Researcher: The target is a toxin-antitoxin system YwqK family antitoxin from Actinomycetes.

Target sequence: MTRNKAHEPRVGAAPESPNTLDDQGRKTGQWTEPDPHGGVMVGNYDESERHGTWRHYSLDGRLRSEGPYEHGVLHGTWTWYRANGALLQRGNIDRDVKHGRWERWDAQGRPLDAGEYDHGRKSGEWIAYNPDGTVKAVKQHRTKQ

Starting binder: MSLAEKLFTDKNIKKLKKHLSDKIIKRLKEMAKNGASAYDLLDEIDESGNDGSSIAIWKFFFQ

Modelled complex:
């Protein structure tokens, strides 16, 4: 059985990428590489730091997460998907920390809850929903300054 | 062959303890044993009020 090399494109499982090193031996351009849990991750490197949009695919080829990196850390809008393809959660991240609007959905695509984060802490009004889309609960979280 | 169950080695539990209480880790292990995905585990962490560390935990699971 032939094993895949870490820096080469995987055959038949994920998008092909050049998996290029620059003249200093640093990762650059588009890479396709395994995740630690059996999936595949695709995106760009700049001087061995993840940059721009990265996509994570499970072993069956389904998209499981998507979002941007800046200088090797998560930022911007990130989306996670359930195994069945429905949305799991989507929200904004500021330097690896949840910050801004966040929303979650159940396996049938119905809203579960939504609200804001302030640097990793729930802030302000959070709304939870019943399966029929009506408001189940509203919770107020402390805001700083 | 659950991927989520494979996360709870002794080595990995030591890493999780940097962010999570023993009570939460025990609950996550039970969820994984009962078929919860890594994404369900992240949702449970978020609901437990351990704000901010869920992204670090996600990176642990997927990077």
């Amino acid at each position: 059985m032939t094993r895949n090399k870490a820096h080469e494109p995987r055959v038949g499982a994920a998008p092909e990428s050049p998996n290029t090193l620059d003249d200093q031996g640093r990762k650059t351009g588009q890479w396709t590489e395994p995740d630690p849990h059996g999936g595949v991750m695709v995106g760009n490197y700049d001087e061995s730091e993840r940059h721009g949009t990265w996509r994570h695919y499970s072993l069956d080829g389904r998209l499981r997460s998507e979002g941007p990196y800046e200088h090797g850390v998560l930022h911007g809008t990130w989306t996670w998907y359930r195994a069945n393809g429905a949305l799991l959660q989507r929200g904004n991240i500021d330097r690896d920390v949840k910050h801004g609007r966040w929303e979650r959905w159940d396996a049938q695509g119905r809203p579960l809850d939504a609200g804001e984060y302030d640097h990793g802490r729930k802030s302000g009004e959070w709304i939870a929903y019943n399966p029929d889309g009506t408001v189940k609960a509203v919770k107020q979280h402390r805001t700083k300054q | 062959m659950s991927l989520a169950e494979k996360l709870f080695t002794d080595k990995n539990i030591k890493k999780l303890k940097k962010h999570l209480s023993d009570k939460i880790i025990k609950r996550l292990k039970e969820m994984a044993k009962n078929g919860a995905s890594a994404y369900d585990l992240l949702d449970e962490i978020d609901e437990s009020g351990n704000d901010g560390s869920s992204i670090a935990i996600w990176k642990f699971f997927f990077q």

All structures and binding changes here are computed predictions, not observations.

The first trial swaps the binder's D to H at position 51, in a loop. What happens?

Modeller: The starting binder has no reliable placement on the target, so D51's contacts are unknown. The variant ranks about level and is no easier to place. The start remains the running best.

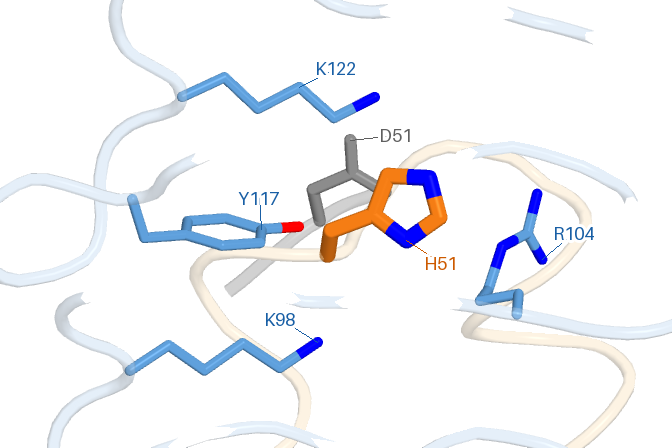
D to H at position 51 (old binder overlaid on the new pose), with the old side chain gray, the new orange, and target K98, R104, Y117 and K122 blue. Throughout, dashed lines are the polar contacts of just the one model drawn; the text counts only contacts that most of the models share.

Researcher: What about D to Y at position 43 in helix 4, with K to R at 59 and F to Y at 61 in helix 5?

Modeller: Their original contacts are also unknown. The combination ranks lower, and with its placement still uncertain, no contact explains why.

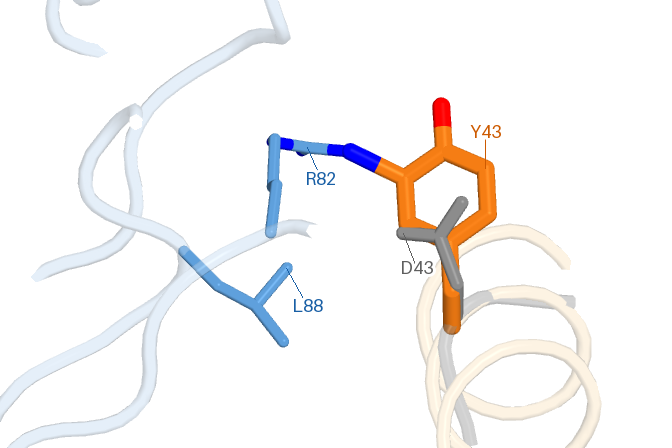
D to Y at position 43, overlaid near target R82 and L88.

Researcher: And G to E at position 52, a loop residue with no defined partners?

Modeller: That is predicted to boost binding greatly and becomes the running best. The binder now takes a definite position, with E52 against target G120 and salt-bridged to R121. Glycine has no side chain to offer, so the added carboxylate may help anchor the loop.

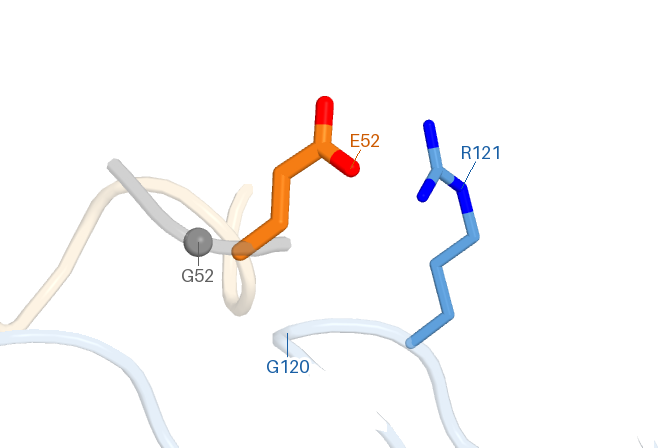
G to E at position 52, with target G120 and R121.

Researcher: Binder F61 now makes a backbone hydrogen bond with target H37. How does F to H at position 61 fare?

Modeller: It ranks far lower, and the placement becomes unreliable. Histidine keeps the same backbone, so the hydrophobic ring may matter for holding helix 5 in place.

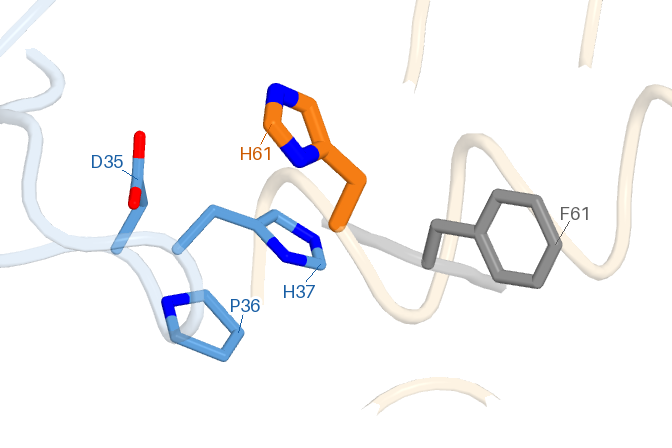
F to H at position 61, overlaid on the earlier pose beside target D35, P36 and H37.

Researcher: In helix 1, L3 rests on target H37. What does L to H at position 3 do?

Modeller: Predicted binding is essentially unchanged, so leucine stays. Histidine still meets target H37 and also reaches G38, suggesting some tolerance here.

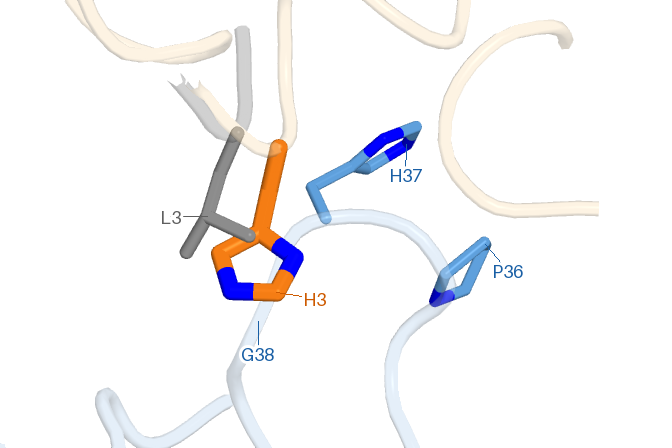
L to H at position 3, with target P36, H37 and G38.

Researcher: Y39 in helix 4 lies against target R64 and W80. What about Y to M at position 39?

Modeller: The swap is predicted to destabilize the complex. Methionine keeps both partners and adds target L88, but binder F62 loses target D35 and H56. A rigid ring may support the surrounding interface better than a flexible chain.

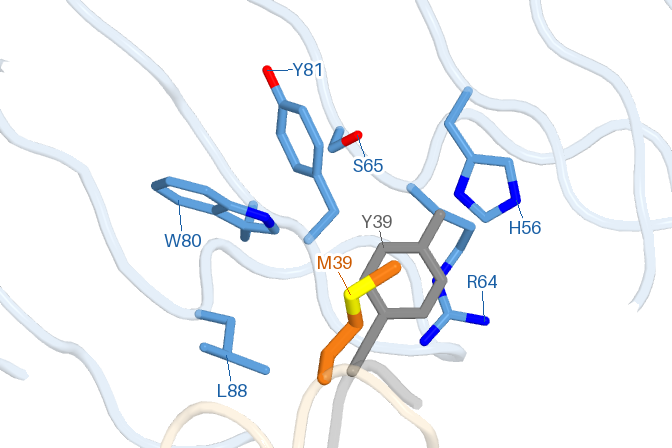
Y to M at position 39, with target H56, R64, W80 and L88.

Researcher: Binder D46 hydrogen-bonds to target Q89 and forms a salt bridge with K98. And D to T at position 46?

Modeller: It ranks lower. Threonine touches target L88 and Q89 and makes a backbone hydrogen bond with R104, but the K98 bridge disappears, as does the one from binder E47 to target R104. Those lost charge pairs probably outweigh the gains.

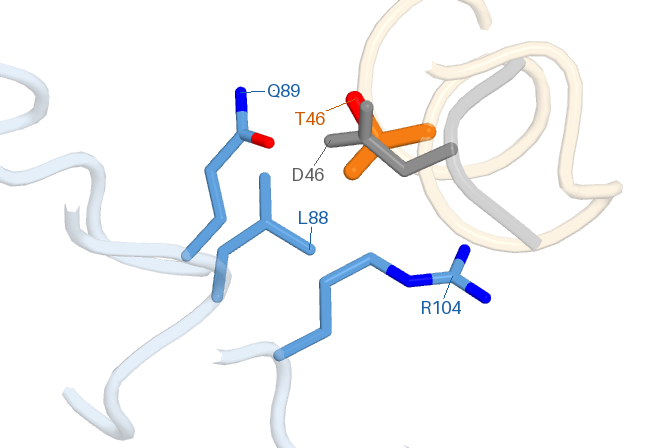
D to T at position 46, overlaid near target L88, Q89 and R104.

Researcher: On the same helix, D43 pairs with target R82 and R104. What follows from D to P at position 43?

Modeller: It is predicted to diminish binding. Proline contacts target L88 instead, and binder I55 loses target W80 and W102. Proline cannot balance the arginines' charge and may also distort the helix.

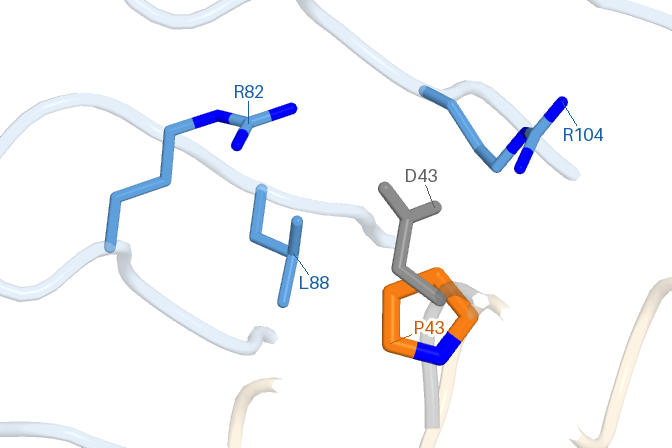
D to P at position 43, with target R82, L88 and R104.

Researcher: The next trial combines K to E at position 26, E to N at 52 and W to R at 58.

Modeller: Binder K26, in helix 3, has no lasting target contact. E52 meets target G120 and R121, while W58 in helix 5 nestles among target H56, S65, L74, W78 and W80. The variant ranks far lower and cannot be placed reliably. Putting a charge into that largely aromatic patch is a plausible cause, but so is removing the loop's acid.

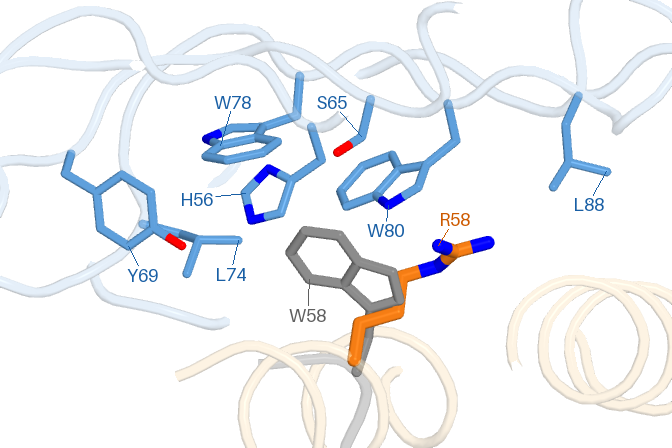
W to R at position 58, with target H56, S65, L74, W78 and W80.

Researcher: What about E to D at position 47, where helix 4 forms a salt bridge with target R104?

Modeller: This swap is predicted to stabilize the complex and joins E52 in the running best. The bridge persists, so the contacts don't explain the gain. Perhaps the shorter acid gives up less flexibility on pairing.

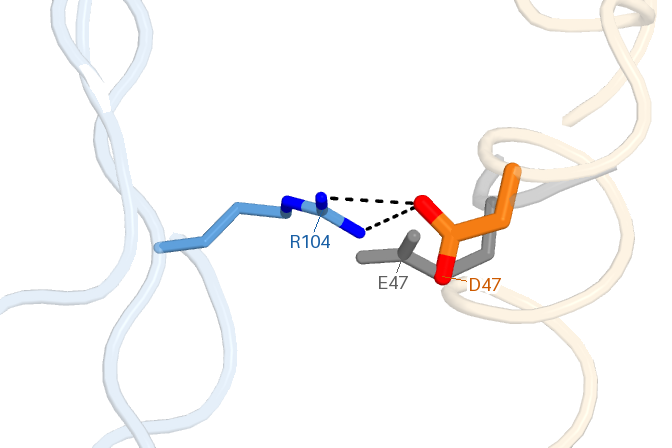
E to D at position 47, with target R104.

Researcher: Binder loop residue S37 only grazes target R64. How does S to Y at position 37 rank?

Modeller: Far lower. Tyrosine leans on target H37, and binder Y39 picks up target H56. Added contacts don't account for the drop, though the bulky ring may strain the loop.

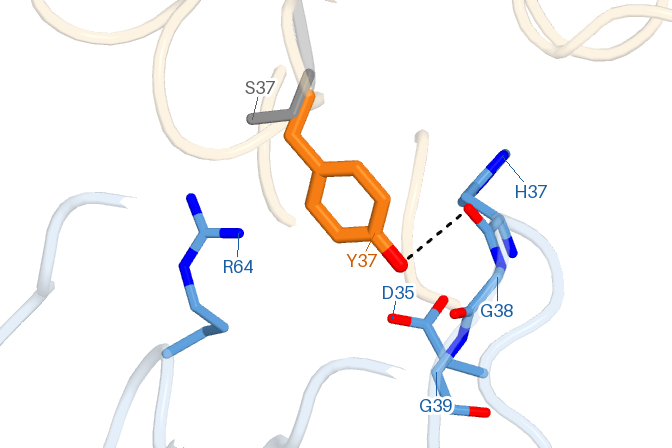
S to Y at position 37, with target H37 and R64.

Researcher: And L to Y at position 42, where helix 4 presses on target W80?

Modeller: It is predicted to destabilize the complex severely. Tyrosine meets target L88 instead, binder Y39 also leaves W80, and binder D43 loses its bonds to target R82 and Q89. The larger side chain probably fits poorly and displaces its neighbours.

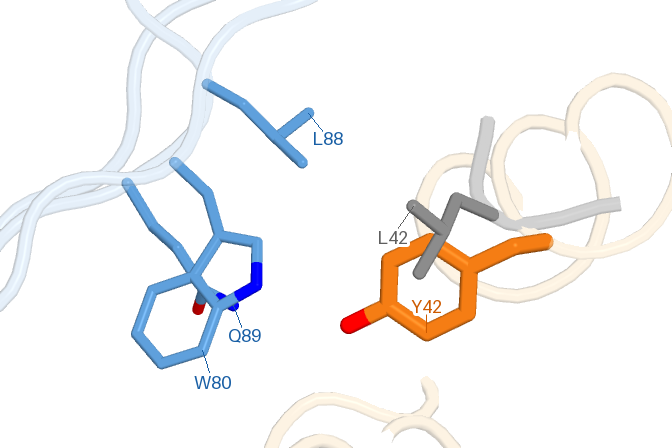
L to Y at position 42, overlaid near target W80, L88 and Q89.

Researcher: What about K to L at position 6, K to M at 59 and F to L at 62 together?

Modeller: Binder K6 brushes target P36 and H37. K59 lies along target L74, bridges to D96 and hydrogen-bonds to the G72 backbone. F62 sits against target D35, H37, M41 and H56. The trio is predicted to diminish binding sharply, leaving no dependable pose. Losing lysine's amine or phenylalanine's ring could be responsible, but no swap is isolated.

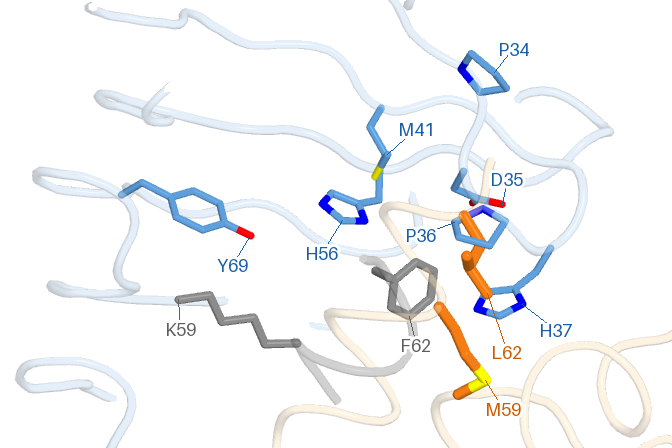
F to L at position 62 and K to M at 59, overlaid on the earlier pose near target D35, H37, M41 and H56.

Researcher: Next come N to K at position 12, I to V at 13 and D to E at 51.

Modeller: The first two, in helix 2, make no consistent target contact, while D51 touches and hydrogen-bonds to target Y117. The variant ranks higher, so all three enter the running best. K12 and V13 still lack steady contacts, and E51 touches Y117 without the hydrogen bond. Binder Y39 trades target W80 for H56. These contacts offer no clear explanation, and no single swap earns the credit.

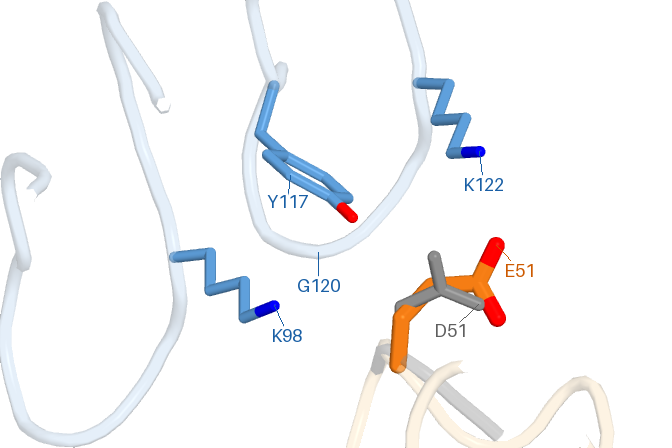
D to E at position 51, with target K98, Y117, G120 and K122.

Researcher: How about D to Q at position 40, K to R at 59 and F to V at 62?

Modeller: Binder D40 just reaches target R64, while K59 and F62 hold the partners already described. This combination ranks far lower, with no trustworthy placement. Valine may be too small to replace the ring, and arginine may fit differently despite keeping the charge, but the effects cannot be separated.

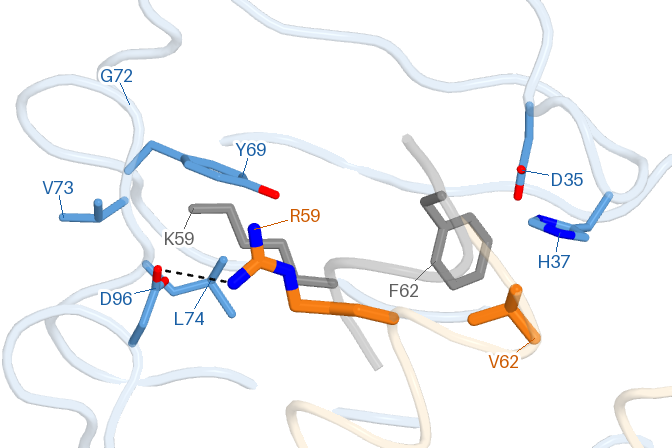
K to R at position 59 and F to V at 62, with target D35, H37, G72, L74 and D96.

Researcher: I55 in helix 5 tucks against target W80, I93, D96, K98 and W102. What does I to P at position 55 do?

Modeller: It is predicted to destabilize the complex greatly. The binder shifts, proline keeps only target I93 and K98, and binder D43 loses its bridge to target R82. Proline probably cannot fill the space by the tryptophans and may disturb the helix.

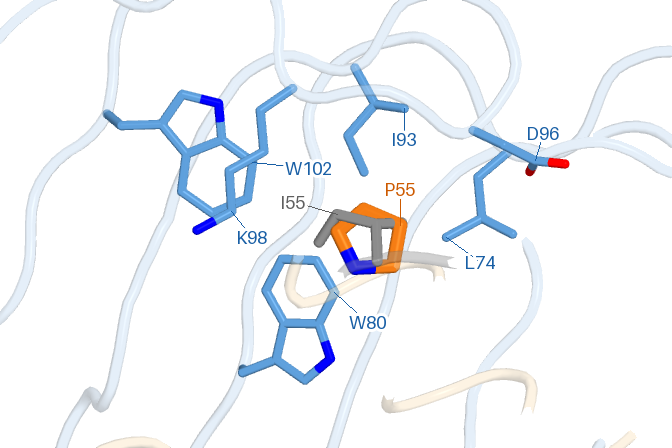
I to P at position 55, with target W80, I93, D96, K98 and W102.

Researcher: Which design is best overall?

Modeller: The one carrying K12, V13, D47, E51 and E52. It ranks far higher than the start and has a confidently predicted interface.

Final binder: MSLAEKLFTDKKVKKLKKHLSDKIIKRLKEMAKNGASAYDLLDEIDDSGNEESSIAIWKFFFQ

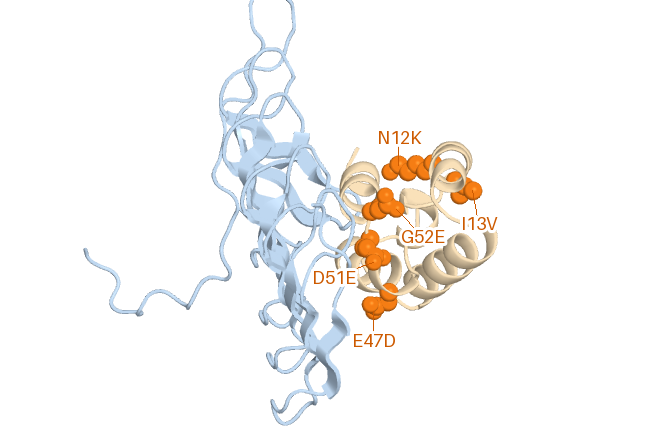
The final complex, with the target pale blue, the binder pale orange and side chains that differ from the start as orange spheres.

Researcher: What does this target want from a binder?

Modeller: The predictions favor acids facing its basic residues: aspartates at binder positions 43, 46 and 47 for target R82, K98 and R104. They also favor glutamate at 52, the one large gain, although in the final model it touches target G120 without the R121 bridge.

The target's tryptophan-rich strands suit the binder's aliphatic L42 and I55 and aromatic W58. Binder rings at 39 and 62 meet target H56, and lysine at 59 pairs with target D96. The evidence for 58, 59 and 62 rests on contacts and combined swaps only.

The predictions argue against proline at binder positions 43 and 55, tyrosine at 37 and 42, histidine replacing F61, and neutralizing the acids that form salt bridges.